Scientist: How does an antibody grip a surface that mixes long, positively charged arginines with small alanines and a glycine? That is the problem posed by this site on N-(5'-phosphoribosyl)anthranilate isomerase from Alphaproteobacteria.

The target sequence is MRPEPDRFSPPPAPDRARSHAWQARLFSAMAMRDGGVVRRSKQDVEREMGYEALRAAVRARGFHLLECGDHYLVVCTARRMRIHR

The starting antibody Fv is VH: DVQLQESGPSLVKPSQTLSLTCSVTGDSDISDPRSWIRKFPGNRLEYMGFVNFEGDTVYNPSLKSRISITRDTSKNQYYLDLNSVTTEDTATYYCANHDNPYWGQGTLVTVSA VL: DIVLTQSPATLSVTPGNSVSLSCRASQSVFKFLHWYQQKSHESPRLLIKYTSQLVSGIPSRFSGSGSGTDFTLSINSVETEDFGMYFCQQAAMSPFTFGGGTKLEIK

Predicted complex (target, then binder):
Amino acid sequence: MRPEPDRFSPPPAPDRARSHAWQARLFSAMAMRDGGVVRRSKQDVEREMGYEALRAAVRARGFHLLECGDHYLVVCTARRMRIHR
Amino acid sequence: DVQLQESGPSLVKPSQTLSLTCSVTGDSDISDPRSWIRKFPGNRLEYMGFVNFEGDTVYNPSLKSRISITRDTSKNQYYLDLNSVTTEDTATYYCANHDNPYWGQGTLVTVSA
Amino acid sequence: DIVLTQSPATLSVTPGNSVSLSCRASQSVFKFLHWYQQKSHESPRLLIKYTSQLVSGIPSRFSGSGSGTDFTLSINSVETEDFGMYFCQQAAMSPFTFGGGTKLEIK
């Protein structure tokens, strides 16, 4: 049985070269054609950039940030978003 | 099809508020965010900010508390207010759709005593 | 603010020849780089969005490339209607700054 991860330990400080490459791939994906959706795990975001950095980047572009399960979704448009249930 | 048209005074005195209206006609998606951009003498362009459908705004930090961008969705109109203007605010002002190629014709505003 | 430096400031070309216009960013803008054309007495017109995506209705002789800090707008076989100002704009970080422009003029 594998040990339970320690959810109270701070994540390792990101390696600058790796995290820069990871963030570059994220931002390149966000530059997809109008209304594209980018999906990233919460663990990867916290490790590679942090939630607040993601939120700031999304807000600066007027995009939409959603949380769904263990993932963040970025809807890459400043146009109105409505959720239908 | 989509047309954007800026309107407002062409001359504003220093320390006053510059107020412009952008009117949108045609087959415009009213949910599309609207931007204001200005072009200074000498061909320098400056992005001023945008307003989305819900009225949320993103402003150029250099314009901070001087700028207000608002919208009236019932009239399909968008407004720029720039407070406490100086002669350095003399420019051609454009409205544009945020994510698209449609820009208005532009309106020259001169700030002069 | 992210500074975009366009070079050259003026580019003289004979119609029929091909040209490349440079835009360099002071820090990475990833692929969030747009190109505009502004002809005399006209409003700016979006040509290329997100580095390389040609806007509908723009002639295929226009193309864009690059990523990070170095970007190029290319015009194959320049036509007389192509003369005017060209601006790059970054959309990676507010404020969405513009370059100083390149004037494309007849040689």

Colleague: Every structure and binding effect here is computed, and none is measured. H: and L: mark the antibody's heavy and light chains, each numbered sequentially, and unprefixed residues belong to the target. The starting design is our first reference.

Scientist: What about H:phenylalanine 50 to valine with L:phenylalanine 30 to isoleucine?

Colleague: H:Phe50, in CDR-H2, rests on Gly62, while L:Phe30, in CDR-L1, lies against Ala24 and Phe27. Predicted binding is far weaker, with no reliable pose. Smaller, branched side chains may cover these surfaces poorly, though either mutation could be responsible.

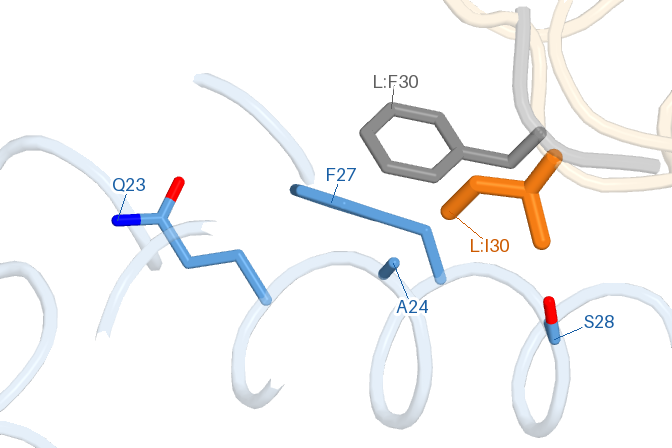
L:Phe30 to isoleucine, overlaid on the earlier pose near Ala24 and Phe27, with the old side chain gray, the new one orange and target residues blue. Only one of the repeated predictions is pictured each time, with dashes for its possible hydrogen bonds; only those that persist from model to model count as bonds in the text.

Scientist: And H:histidine 98 to leucine, in CDR-H3?

Colleague: The histidine leans on Ala78. Predicted binding is essentially unchanged. Leucine only grazes Arg61 and Ala78, while H:Thr57 gains a backbone hydrogen bond to Arg59, perhaps an even trade. The reference stays.

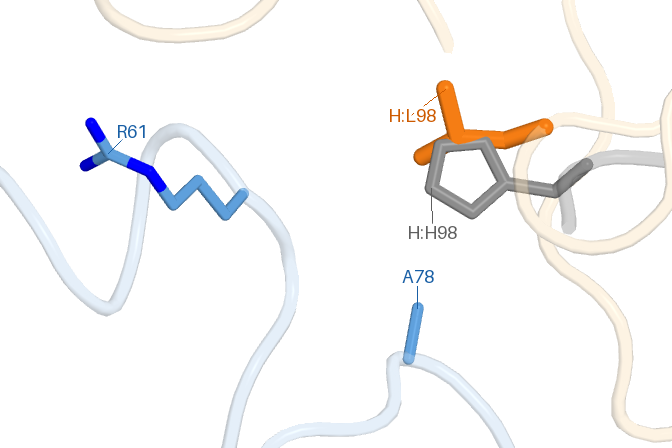
H:His98 to leucine, with Arg61 and Ala78.

Scientist: Suppose we pair H:aspartate 99 to threonine with L:phenylalanine 30 to tryptophan?

Colleague: H:Asp99 has no lasting target contact, and L:Phe30 covers Ala24 and Phe27. The pair is computed to be about neutral, so it is not kept. Threonine brushes Ala78, and tryptophan covers the same residues as phenylalanine, suggesting that the larger ring adds little.

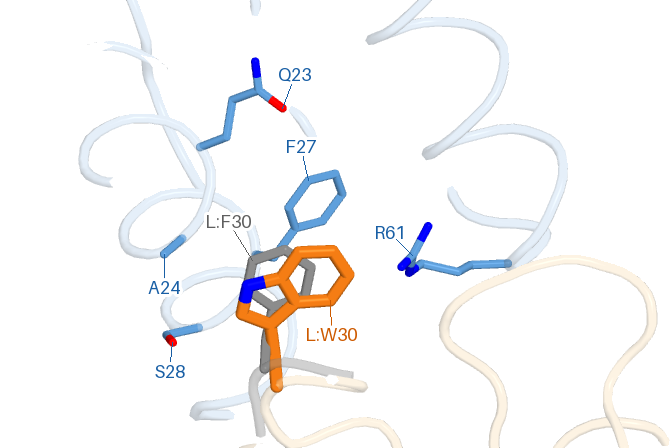
L:Phe30 to tryptophan, with Ala24, Phe27 and nearby residues.

Scientist: What does L:alanine 92 to asparagine do?

Colleague: This CDR-L3 alanine makes a backbone hydrogen bond to Arg61. The mutation is predicted to strengthen binding and becomes the reference. Asparagine itself hardly meets Arg61, but H:Glu54 now hydrogen-bonds to the Met81 backbone, H:Thr57 bonds to Arg59, and L:Met93 settles on Ala60. These apparently outweigh losing H:Asp32's salt bridge to Arg79 and L:Phe32's packing on Phe27 and Met30.

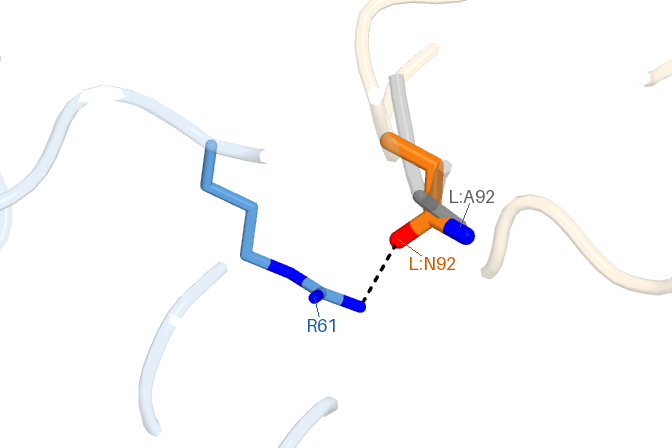
L:Ala92 to asparagine, beside Arg61.

Scientist: In CDR-H1, what about H:serine 31 to glycine with H:proline 33 to isoleucine?

Colleague: The serine lies against Arg79 and Arg80, bonding backbone to backbone with the latter, and the proline sits on Ala78. Together the mutations are predicted to diminish binding sharply, and no trustworthy pose emerges. Adding glycine while removing proline might loosen the loop too much in this setting.

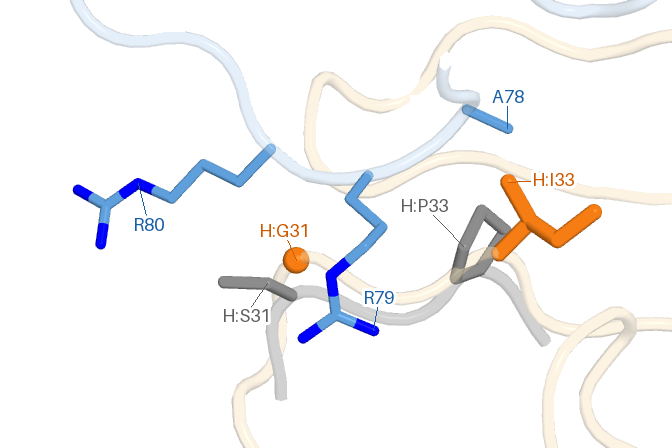
H:Ser31 to glycine and H:Pro33 to isoleucine, overlaid on the earlier pose near Ala78, Arg79 and Arg80.

Scientist: How about H:phenylalanine 53 to tyrosine with H:glutamate 54 to aspartate?

Colleague: The ring rests on Arg80, and the glutamate bonds to the Met81 backbone. This variant is computed to be unfavorable. Tyrosine keeps the packing and adds a hydrogen bond to Arg80, and H:Asp32 regains its salt bridge, but H:Asp54 loses touch with the target. Being one carbon shorter, it probably cannot reach.

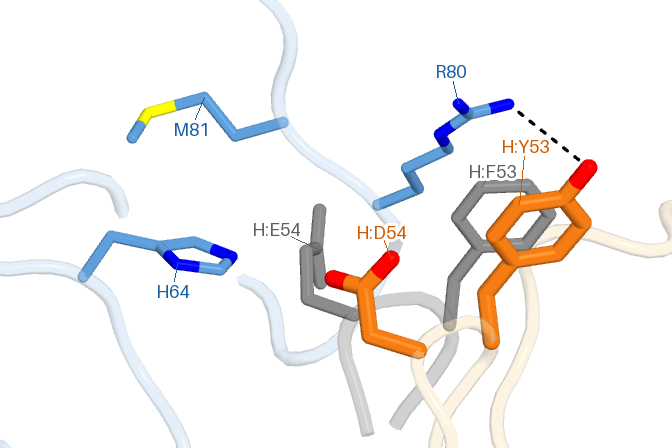
H:Phe53 to tyrosine and H:Glu54 to aspartate, with His64, Arg80 and Met81.

Scientist: And H:proline 33 to isoleucine alone?

Colleague: Again the proline starts on Ala78. Predicted binding is weaker. Isoleucine contacts both Gly62 and Ala78, but the pose shifts. L:Phe32 gains packing, while H:Glu54 leaves Met81, L:Met93 leaves Ala60, and L:Ser94 loses its backbone bond to Ala60. In this background, the extra bulk seems to cost more than it earns.

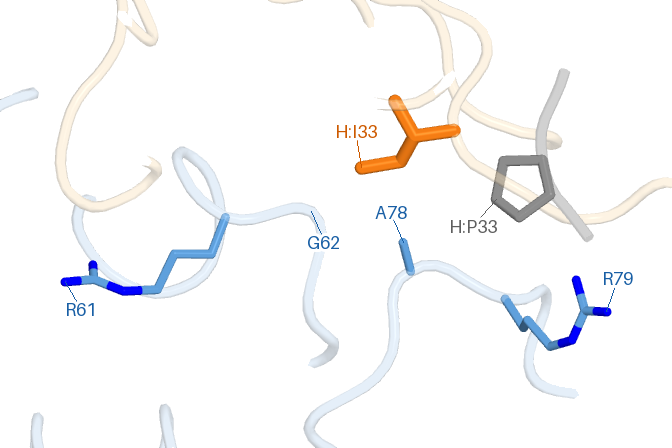
H:Pro33 to isoleucine, with Arg61, Gly62, Ala78 and Arg79.

Scientist: What happens with H:glutamate 54 to lysine plus L:phenylalanine 96 to isoleucine?

Colleague: The glutamate holds the Met81 backbone, while L:Phe96 skims Ala60 and Arg61. The pair is predicted to weaken binding. Neither replacement keeps a stable contact, and the pose moves, pulling L:Met93 and L:Ser94 off Ala60. Lysine cannot accept a hydrogen bond and brings positive charge toward arginines, though the lost ring may also matter.

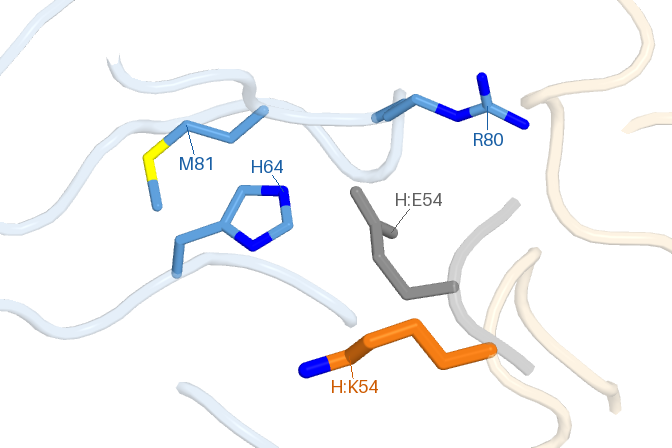
H:Glu54 to lysine, with His64, Arg80 and Met81.

Scientist: Take L:serine 94 to glutamate. How does it fare?

Colleague: The serine's backbone hydrogen-bonds to that of Ala60. The mutation is predicted to diminish binding. Glutamate makes only glancing contact there, and the H:Glu54 bond and L:Met93 packing vanish, although H:Asp32's salt bridge returns. A larger, charged side chain probably hinders the close approach of the backbones.

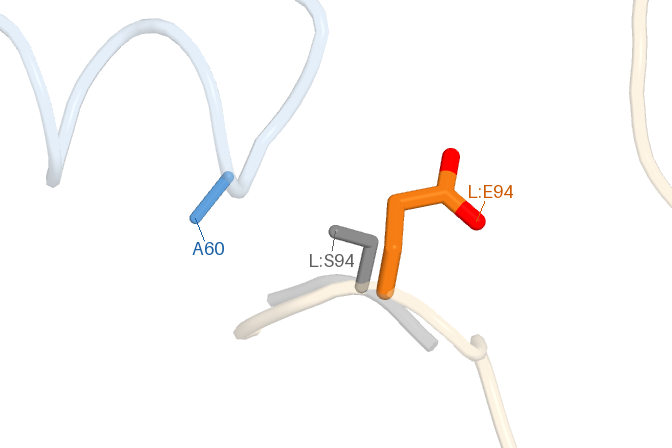
L:Ser94 to glutamate, beside Ala60.

Scientist: What about H:phenylalanine 53 to glutamine with H:aspartate 99 to isoleucine?

Colleague: H:Phe53 lies on Arg80, and in this reference H:Asp99 lightly touches Thr77 and Arg79. Predicted binding is weaker. Glutamine still meets Arg80, and isoleucine grazes Asp34, Thr77 and Ala78, but H:Glu54 and L:Met93 again let go. Losing a flat ring against arginine could contribute, as could the greasy isoleucine.

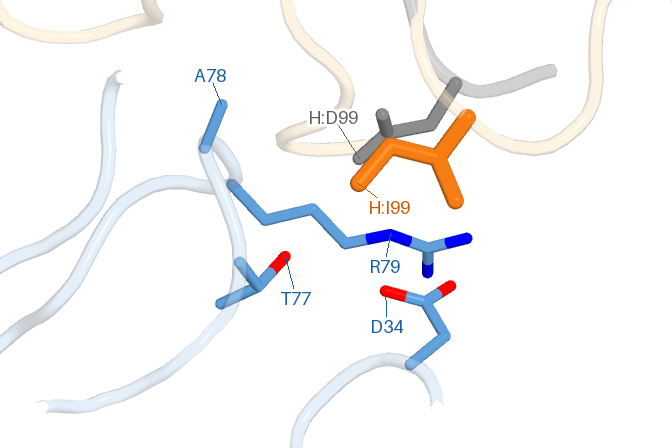
H:Asp99 to isoleucine, with Asp34, Thr77, Ala78 and Arg79.

Scientist: And H:serine 31 to glycine with H:aspartate 99 to serine?

Colleague: H:Ser31 packs against Arg79 and Arg80 and bonds to the Arg80 backbone, while H:Asp99 brushes Thr77 and Arg79. The combination is predicted to boost binding, making it the reference. Glycine keeps the backbone bond, and H:Ser99 just reaches Arg79. No added contact explains the gain. Smaller residues may let the loops settle, but neither mutation can be credited separately.

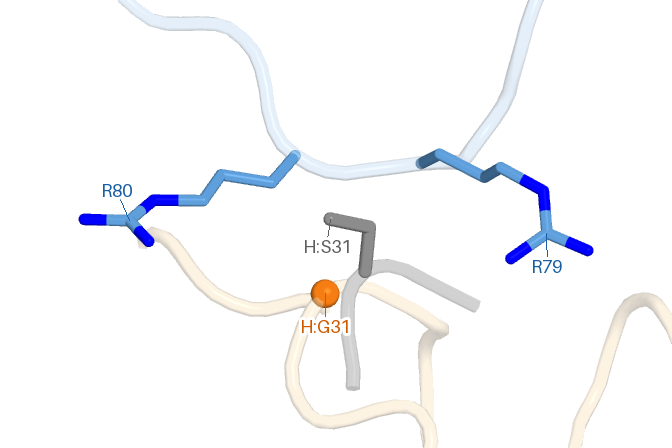
H:Ser31 to glycine, with Arg79 and Arg80.

Scientist: What follows from L:phenylalanine 30 to histidine with L:serine 94 to aspartate?

Colleague: L:Phe30 now rests on Ser28 and Ala31, and L:Ser94 both packs against Ala60 and bonds to its backbone. The variant is computed to be unfavorable. Histidine sits on Ala24 and Phe27 instead, aspartate loses the backbone bond, and H:Glu54 and L:Met93 disengage. The resemblance to L:Glu94 suggests that acids suit this position poorly, although histidine may share the blame.

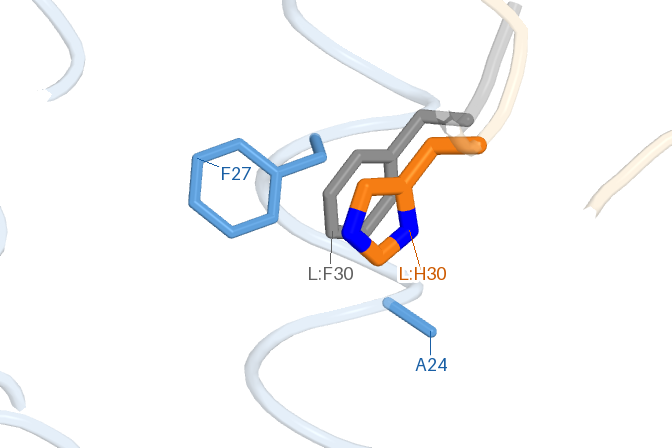
L:Phe30 to histidine near Ala24 and Phe27, with the old binder overlaid on the new pose.

Scientist: How does H:glycine 31 to tyrosine compare?

Colleague: The glycine's contact is its backbone bond with Arg80. Predicted binding is much weaker. Tyrosine preserves that bond and adds packing on Arg80, yet L:Phe30 leaves Ser28 and Ala31 for Ala24, and L:Met93 leaves Ala60. The bulky ring may alter how the whole antibody sits.

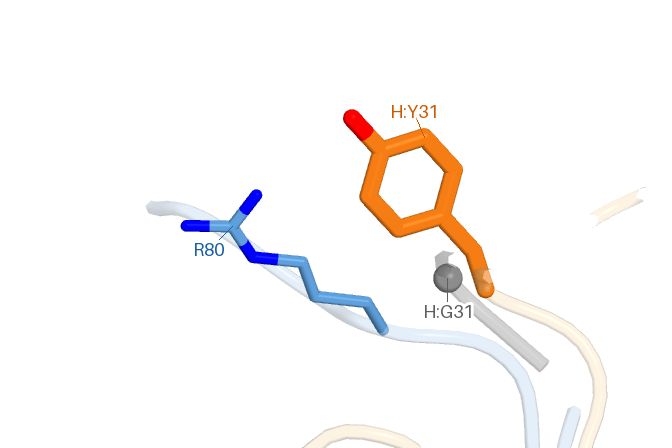
H:Gly31 to tyrosine, beside Arg80.

Scientist: And its neighbor, H:aspartate 32 to arginine?

Colleague: The aspartate has only a faint contact with Arg79 here. The mutation is predicted to weaken binding greatly. It puts a positive charge close to Arg79, so repulsion is the likely cause. Even a lightly engaged position can be sensitive to charge.

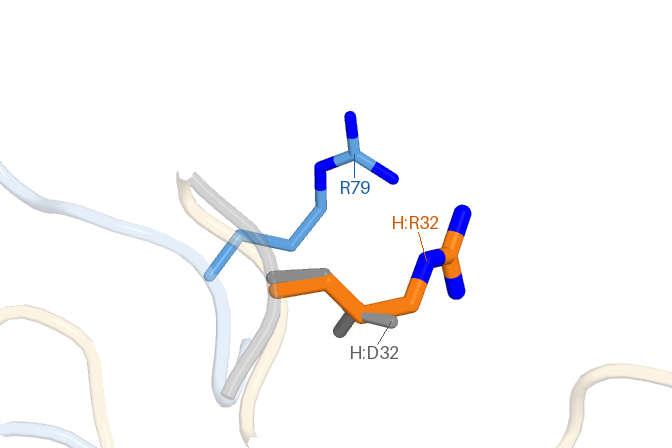
H:Asp32 to arginine, beside Arg79.

Scientist: What does H:proline 33 to isoleucine do in the present reference?

Colleague: The proline still rests on Ala78. This time the mutation is computed to be favorable, and it joins the reference. Isoleucine keeps the packing and adds a backbone-to-backbone hydrogen bond with Ala78, plausibly using the amide hydrogen that proline lacks. H:Asp29 also gains packing on Arg79, and H:Val58 on Arg59. This design differs from the earlier glycine and isoleucine variant only by having H:Ser99 in place of aspartate, so the benefit appears to depend on that position.

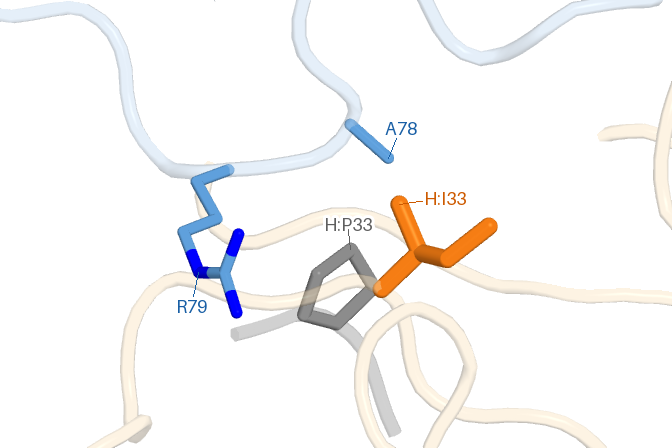
H:Pro33 to isoleucine, with Ala78 and Arg79.

Scientist: What about H:serine 99 to asparagine?

Colleague: The serine skims Ala78 and Arg79. The mutation is predicted to diminish binding severely. Asparagine holds no stable contact, H:Asp29 loses its packing on Arg79, and H:Glu54 releases Met81. Asparagine is about the size of aspartate, so this loop arrangement may need something smaller.

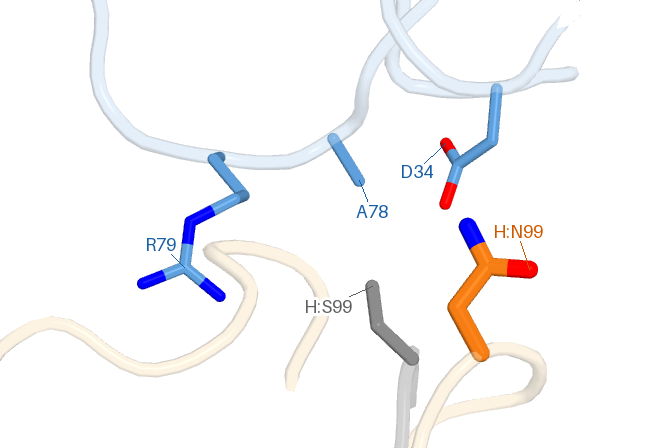
H:Ser99 to asparagine, with Asp34, Ala78 and Arg79.

Scientist: And H:phenylalanine 50 to methionine?

Colleague: The ring covers Gly62. Predicted binding is far weaker, and the pose is too uncertain to read contacts from. Glycine leaves the backbone exposed, and a flat ring probably covers it better than flexible methionine can. That fits the earlier valine variant too.

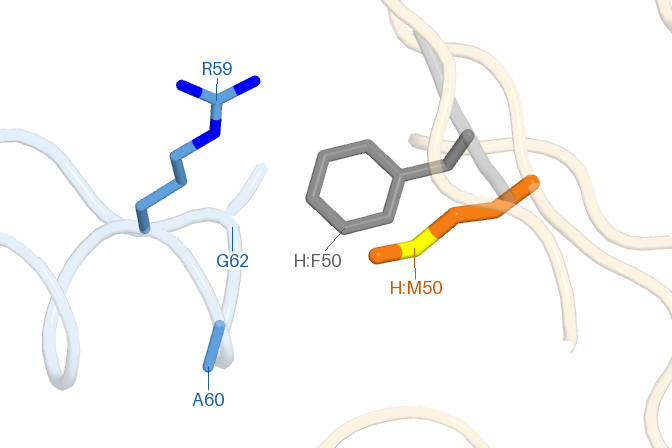
H:Phe50 to methionine, with Arg59, Ala60 and Gly62.

Scientist: Which design comes out best overall?

Colleague: It carries L:alanine 92 to asparagine, H:serine 31 to glycine, H:aspartate 99 to serine and H:proline 33 to isoleucine. Its predicted binding is far stronger than the starting design's, and its interface is modelled with confidence.

Its sequence is VH: DVQLQESGPSLVKPSQTLSLTCSVTGDSDIGDIRSWIRKFPGNRLEYMGFVNFEGDTVYNPSLKSRISITRDTSKNQYYLDLNSVTTEDTATYYCANHSNPYWGQGTLVTVSA VL: DIVLTQSPATLSVTPGNSVSLSCRASQSVFKFLHWYQQKSHESPRLLIKYTSQLVSGIPSRFSGSGSGTDFTLSINSVETEDFGMYFCQQANMSPFTFGGGTKLEIK

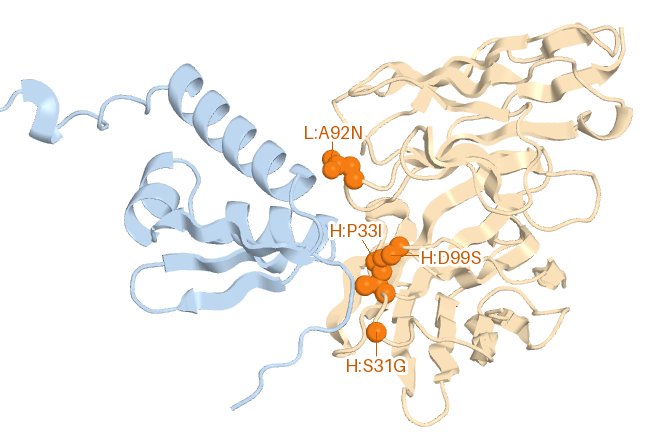
The final complex, with the target pale blue, the binder pale orange and side chains that differ from the start as orange spheres.

Scientist: So what does this target want from a binder?

Colleague: The predictions favor backbone hydrogen bonds supported by well-fitted side chains. H:Gly31 and H:Ile33 pair with the backbones of Arg80 and Ala78, with isoleucine favored only in the background containing small H:Ser99. Small L:Ser94 pairs with Ala60, beside hydrophobic L:Met93 and with L:Asn92 apparently helping indirectly. H:Thr57 and H:Val58 engage Arg59.

They also favor acids in particular places, with H:Asp29 forming a salt bridge to Arg79 and the long H:Glu54 reaching the Met81 backbone. Aromatic rings supply much of the packing: H:Phe50 on Gly62, H:Phe53 on Arg80, and L:Phe30 and L:Phe32 on the helix around Ala31.

They argue against positive charge near Arg79, bulk at H:31, asparagine at H:99, acids at L:94 and loss of the ring at H:50. A new local contact seldom pays in these models if it displaces H:Glu54 from Met81 or L:Met93 from Ala60.